# Recognizing strands and loops on the Arp2/3 complex 41 kDa subunit

A surface made of strands and loops poses a mixed chemical problem. Its backbone groups need well-aligned hydrogen-bond partners, its nonpolar side chains offer surface to bury, and its charges are costly to take out of water. Here a 116-residue nanobody faced such a site on the 41 kDa subunit of the Arp2/3 complex, which nucleates branched actin filaments. All structures and binding effects described here were computed, and none was measured.

Target sequence: MSAPKSFHLCDNIGCHCWNVDATKIAYSPCSKEIIVASFDGNKFTTEAKLNEHDARVTGIDWAAQSNRIVSCSEDRNAYVWTQNENGEWVPVLVLLRIDFAATDIKWSPNESKFACASGNKLVAVCRFNEESNWWASDHS

Starting nanobody: EVQLVESGGGLVQAGGSLGLSCSASGLGIIILQRGWYRQAPGKQREFVARIQIGGKSKYADTVKGRFTISRDNAKNTVYLQMNSLKPEDTAVYYCSSVDGMGTEYWGQGTLVTVSS

Computed backbone of the complex, before any changes:
């Protein structure tokens, strides 16, 4: 086994996550942008730039089963990103109703909800509401 | 099922303005992300604008400053105000909506022709 390989994606990576089979990475270069890149074992190739947040992205997570990405930001918003049939990532806003910057976000293991941490030590838990087909925050 | 119907397309001279609207029926989901895309003959459909439930909007660089997206949730309608139109804005304009599962709904399109 050889030494670990290193790759240069950008000058500064603020957060990242892999998809289920580690063929793609989502990362943010400490900006409001999210970059999705494929990895073939030798090279990263940019596939998409996700430009919806208005401030630095602070957390990204990739759901293994549903293939959804969730992101959070200093703009106090979260987005659920779903890939359509054309390979485009479509963002849907989740109203977190938090007063401080979001600092991290994670899917639950069964992907029925996600949790978003904020700078005031609160965690917003968002569940999918089947009646409305929408993600709703439980204020906690 | 959700049906989206665009209206307001037509012929307009370069430099002119035109307002598009898109009504939704079949579902009363007011929390949908709404958007506009366009497709010129022989080209791929391209993003124009989107608006989230809370009113936050995004625009393609080619239309920023000239186009404004808005929504009226009481009427289940999304609007696209197009100002300073150019011949390259000629296309069929499609209304879109996206639910929380990421399901996309599309209208049939309305033709906008900008003559020089």
């Amino acid at each position: 086994m050889s030494a670990p390989k290193s790759f240069h994606l950008c000058d500064n990576i603020g957060c990242h996550c892999w998809n289920v089979d580690a063929t793609k990475i989502a990362y943010s270069p400490c900006s409001k942008e999210i970059i999705v890149a494929s990895f073939d074992g030798n090279k990263f190739t940019t596939e998409a730039k996700l430009n919806e947040h208005d401030a630095r992205v602070t957390g990204i997570d990739w759901a293994a089963q549903s293939n959804r990405i969730v992101s959070c930001s200093e703009d106090r918003n979260a987005y659920v990103w779903t890939q359509n049939e054309n390979g485009e990532w479509v963002p849907v806003l989740v109203l977190l109703r938090i007063d401080f910057a979001a600092t991290d976000i994670k899917w639950s293991p069964n992907e029925s909800k996600f949790a978003c941490a904020s700078g005031n030590k609160l965690v917003a838990v968002c569940r999918f509401n089947e009646e409305s087909n929408w993600w709703a925050s439980d204020h906690s | 099922e959700v049906q989206l119907v665009e209206s307001g397309g037509g012929l307009v001279q370069a430099g002119g303005s035109l307002g598009l609207s898109c009504s939704a029926s079949g579902l009363g989901i007011i929390i949908l992300q709404r958007g506009w895309y366009r497709q010129a003959p022989g080209k791929q459909r391209e993003f124009v604008a989107r608006i989230q439930i809370g009113g936050k909007s995004k625009y393609a660089d080619t239309v920023k400053g000239r186009f404004t997206i808005s929504r009226d949730n009481a009427k289940n309608t999304v609007y696209l105000q197009m100002n300073s139109l150019k011949p390259e804005d000629t296309a069929v304009y499609y209304c879109s909506s996206v639910d929380g599962m990421g399901t996309e709904y599309w209208g049939q399109g309305t033709l906008v022709t900008v003559s020089s």

Numbering runs sequentially along each chain and follows no antibody scheme. Each round applied one edit to the working design, the best nanobody up to that point.

## The CDR2 flank and the CDR1 backbone contact

In round 1, Ser57Thr was likely a wash. Neither side chain at this CDR2 position made steady contact with the target, so the extra methyl group had little to recognize. New packing elsewhere, including binder Ile30 against target Ser132, brought no clear benefit, and serine stayed.

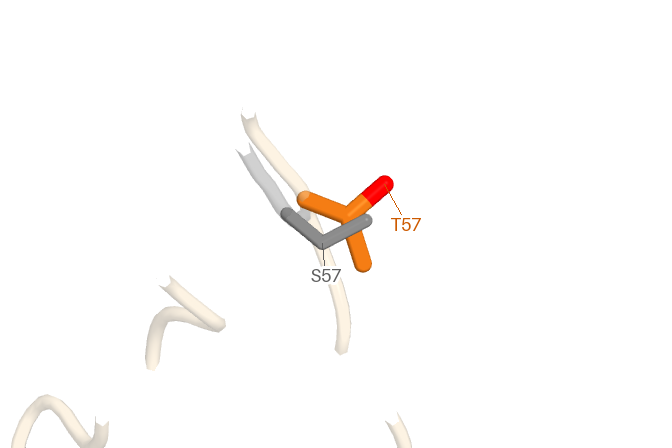
Ser57Thr, with the old side chain gray and the new one orange; target residues, blue in the close-ups, are too distant to appear here. Throughout, dashed lines are the polar contacts of just the one model drawn; a bond that most other predictions lack is treated as absent in the text.

As a variant of the working design, Gln33Pro in round 2 was predicted to be a weaker binder. The CDR1 glutamine had hydrogen-bonded to the backbone of target Pro91, which the new proline only grazed. Proline has no hydrogen-bond donor, a plausible reason for the decline, and binder contacts with target Tyr79 and Val92 also lapsed. Glutamine was retained.

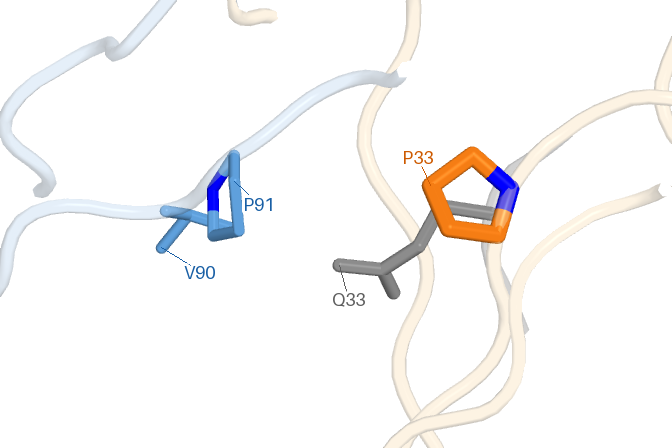
Gln33Pro beside target Val90 and Pro91.

## The CDR3 tip and the acidic loop

Once Met101Leu was made in round 3, the nanobody was expected to grip the target more tightly. Both CDR3 residues packed against target Arg68 and Phe128 and hydrogen-bonded to that arginine through their backbone. Leucine, being less flexible, may have filled the same space at a smaller entropic cost. In CDR1, binder Leu32 gained packing on target Val92 and Trp134, while binder Ile31 lost the tryptophan. The edit entered the working design.

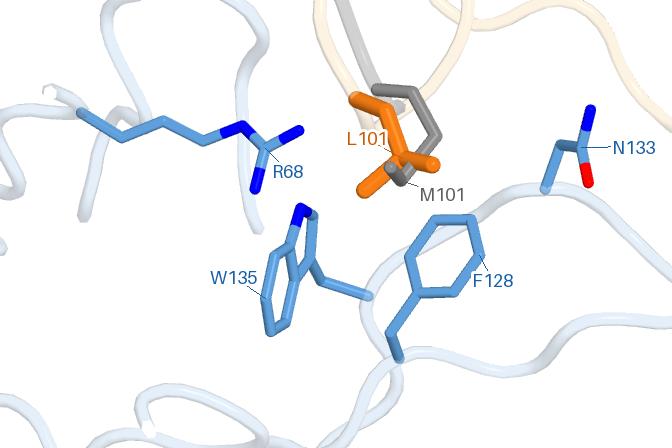
Met101Leu with target Arg68, Phe128, Asn133 and Trp135.

The short version for Gly100Val in round 4: likely much worse binding. The glycine's backbone had hydrogen-bonded to target Trp135 and to the backbone of target Asn133. With valine, no reliable bound arrangement emerged, so the edit was dropped. Such a close approach between backbones probably left little room for a side chain.

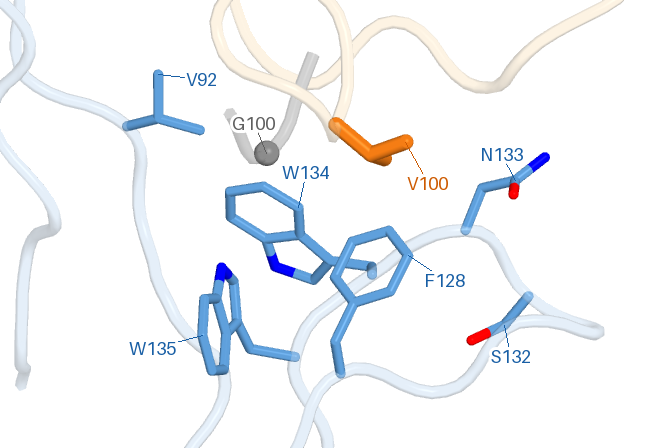
Gly100Val among target Val92, Phe128 and Ser132 through Trp135.

Round 5 tested Lys56Ile, and predicted binding was preserved. This CDR2 lysine had formed a salt bridge with target Asp54 and hydrogen bonds to target Tyr79 and the backbone of target Glu52. Isoleucine merely brushed that area. Exposed polar contacts may earn little more than they cost in desolvation, which would explain the tolerance. With nothing gained, lysine remained.

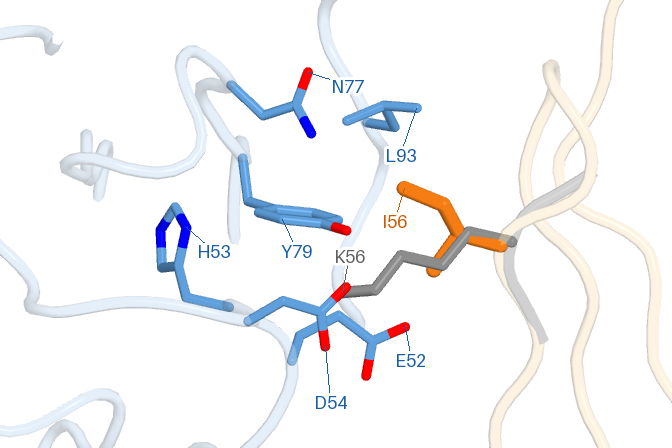
Lys56Ile near target Glu52, Asp54, Tyr79 and Leu93.

Applied in round 6, Leu101Glu was predicted to be detrimental. Glutamate kept the backbone hydrogen bond to target Arg68 and the contact with target Phe128, but lost the packing on the arginine and formed no salt bridge with it. The spot appeared to suit nonpolar bulk better than a carboxylate, and leucine stayed.

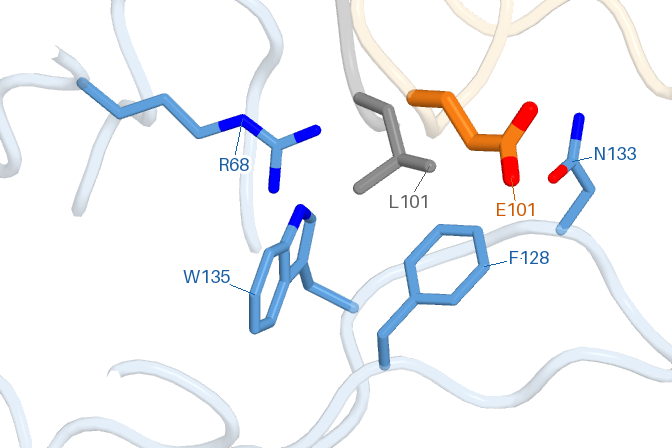
Leu101Glu with target Arg68, Phe128, Asn133 and Trp135.

## CDR1 and CDR2 side chains

In round 7, Leu32Tyr was likely an improvement. Leucine had packed on target Val92 and Trp134. Tyrosine kept the tryptophan contact and added a hydrogen bond to the backbone of target Ser132, so an aromatic ring with a polar tip seemed well matched to this mixed surface. Binder Ile31, Gln52 and Ile53 also gained packing on target Trp134, Val92 and Leu93, respectively. The edit was carried forward.

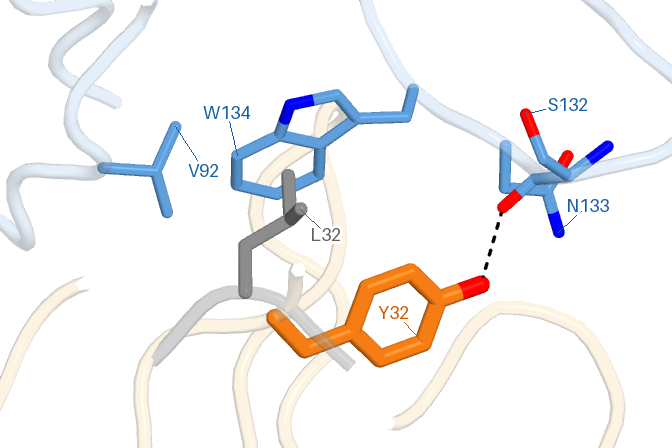
Leu32Tyr with target Val92, Ser132, Asn133 and Trp134.

The round 8 variant, Gly54Asn, was modelled as an about equally effective binder. The CDR2 glycine had no lasting target contact, whereas asparagine rested against target Leu93. A polar amide presumably gained little from a hydrocarbon neighbor, and the edit was left out.

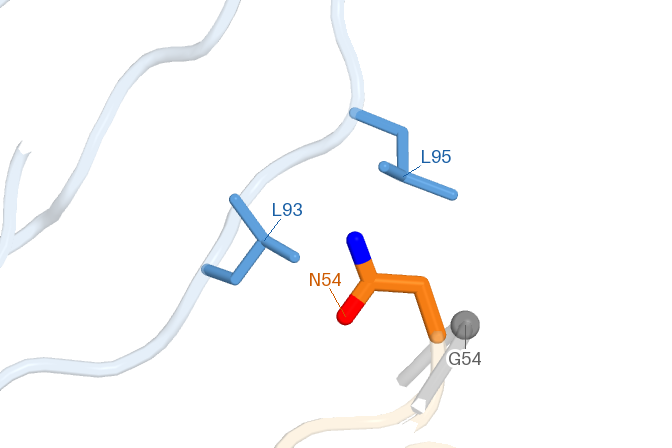
Gly54Asn near target Leu93 and Leu95.

With Lys58Asn in round 9, the nanobody was expected to hold on about as tightly as the working design. Lysine had packed on target Glu52 and formed a salt bridge with target Asp54. Asparagine kept the packing and hydrogen-bonded to target Glu52 and the backbone of target Asn51. One set of polar contacts apparently compensated for the other, and lysine was kept.

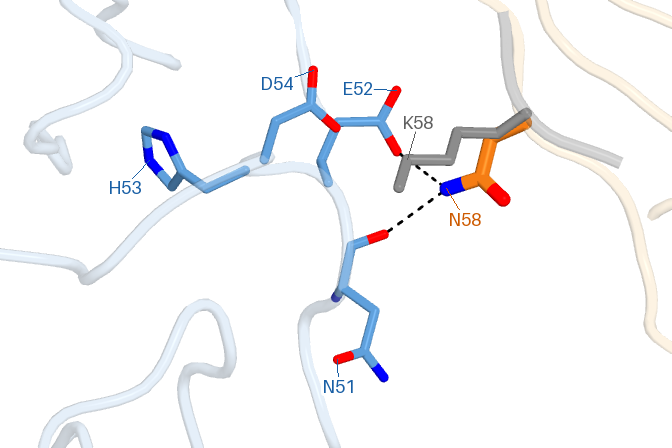
Lys58Asn beside target Asn51, Glu52, His53 and Asp54.

For Ile31Lys in round 10, the verdict was likely better binding. Both CDR1 residues packed on target Trp134, so the contacts alone did not explain the gain. Lysine can lay its methylene chain along an aromatic ring while its charge stays hydrated, or engage the ring in a cation–π interaction, though neither was established here. Lys31 joined the working design.

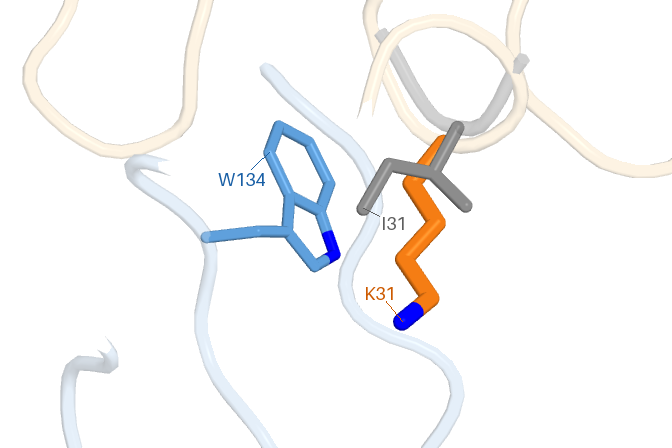
Ile31Lys against target Trp134.

Round 11 introduced Gly28Lys, and predicted binding was diminished. Glycine had lightly touched target Ser132, while lysine found no steady partner. Neighboring binder Leu27 lost its packing on target Glu131 and Ser132, and binder Gln52 lost target Tyr79. Replacing the flexible glycine may have reshaped CDR1, and the edit was discarded.

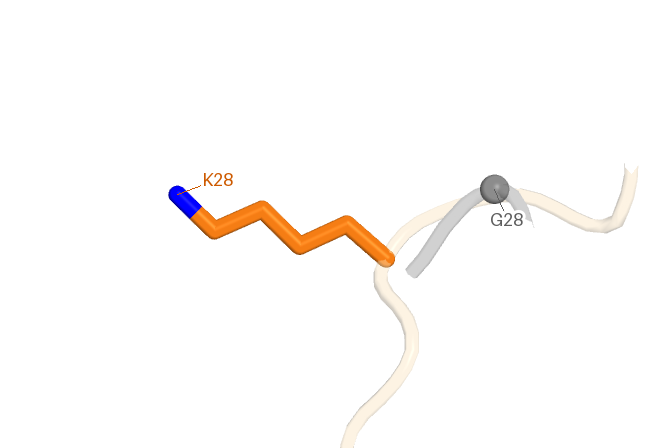
Gly28Lys, with the old binder laid onto the new pose and no target residue near enough to draw.

## The central strands and their margins

Gly102Asn, in round 12, was predicted to be strongly detrimental. The CDR3 glycine had only skimmed target Thr82. Asparagine packed on that threonine and hydrogen-bonded both to it and to the backbone of target Val90, but binder Leu101 lost its own backbone hydrogen bond to target Thr82. The added contacts probably came at the expense of the loop's fit, so glycine stayed.

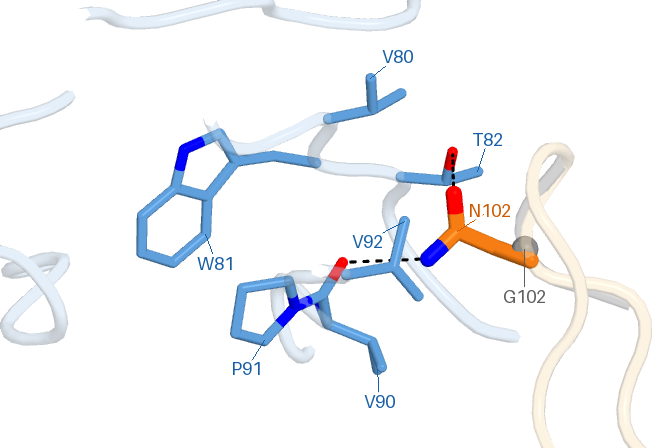
Gly102Asn beside target Val80 through Thr82 and Val90 through Val92.

In round 13, Lys31Phe was likely a major setback. Lysine had packed on target Trp134, but phenylalanine made no steady contact, and binder Ile30 met the tryptophan instead. Binder Tyr32 gained packing on target Val92 and Leu93 but lost its hydrogen bond to target Ser132, and binder Leu27 lost its contacts too. The rigid ring seemed to have displaced CDR1, and it was not adopted.

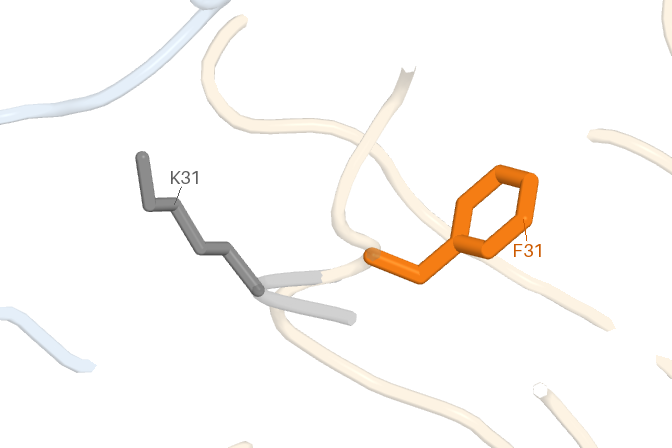
Lys31Phe, with the old binder laid onto the new pose and no target residue close enough to show.

Relative to the working design, Gly100Phe in round 14 was modelled as a far weaker binder. Phenylalanine packed widely, including on target Val80, Val92 and Trp134, but glycine's backbone hydrogen bonds to target Asn133 and Trp135 disappeared. Binder Leu101 also lost its packing on target Arg68 and its bond to target Thr82. As with valine, a side chain here seemed incompatible with backbone pairing, and glycine remained.

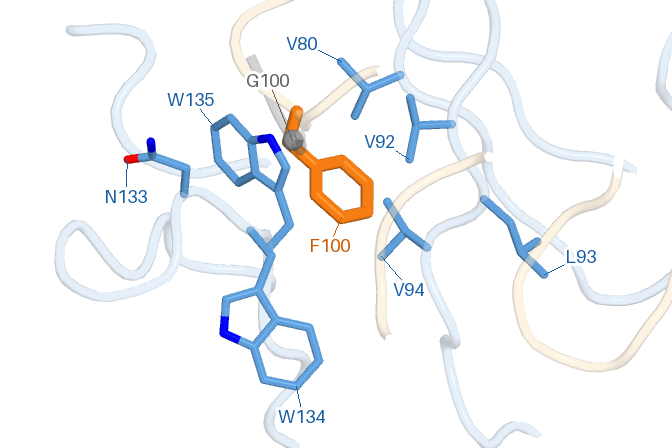
Gly100Phe among target Val80, Val92 through Val94 and Asn133 through Trp135.

Once Arg50Val was made in round 15, the predicted grip was far looser. The CDR2 arginine had formed a salt bridge with target Glu52 and packed on target Pro91, whereas the short, neutral valine held neither. Binder Gln52 also lost its hydrogen bond to target Glu52, and new contacts elsewhere did not compensate. Arginine appeared to support a wider polar network and was retained.

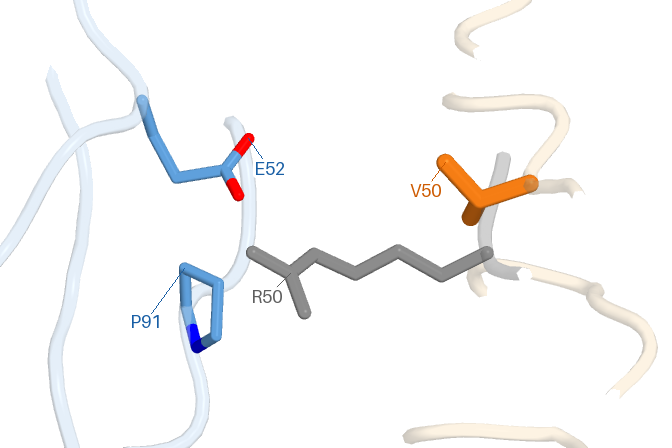
Arg50Val with target Glu52 and Pro91.

## The interface as a whole

The best design combined Met101Leu, Leu32Tyr and Ile31Lys. It was predicted to bind far better than the starting nanobody, with a confidently modelled interface.

Final nanobody: EVQLVESGGGLVQAGGSLGLSCSASGLGIIKYQRGWYRQAPGKQREFVARIQIGGKSKYADTVKGRFTISRDNAKNTVYLQMNSLKPEDTAVYYCSSVDGLGTEYWGQGTLVTVSS

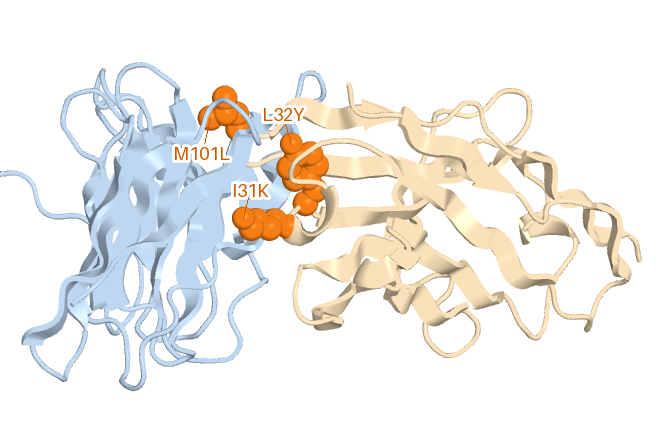
The final complex, with the target pale blue, the binder pale orange and the side chains that differ from the start as orange spheres.

The predictions favored a CDR3 that could lie close to the target: glycine at 100 to pair with target Asn133 and Trp135, glycine at 102 beside target Thr82, and nonpolar leucine at 101 against target Arg68 and Phe128. In CDR1, they favored lysine at 31 and tyrosine at 32 around target Trp134, with glutamine at 33 bonding to the backbone of target Pro91. In CDR2, the long, positive Arg50 was preferred opposite target Glu52, while binder positions 54, 56, 57 and 58 each tolerated the one replacement tried.

The predictions weighed against adding side chains at binder glycines 28, 100 and 102, and against phenylalanine at 31, proline at 33, valine at 50 and glutamate at 101. Extra contacts did not make up for disturbing the backbone hydrogen bonds already in place.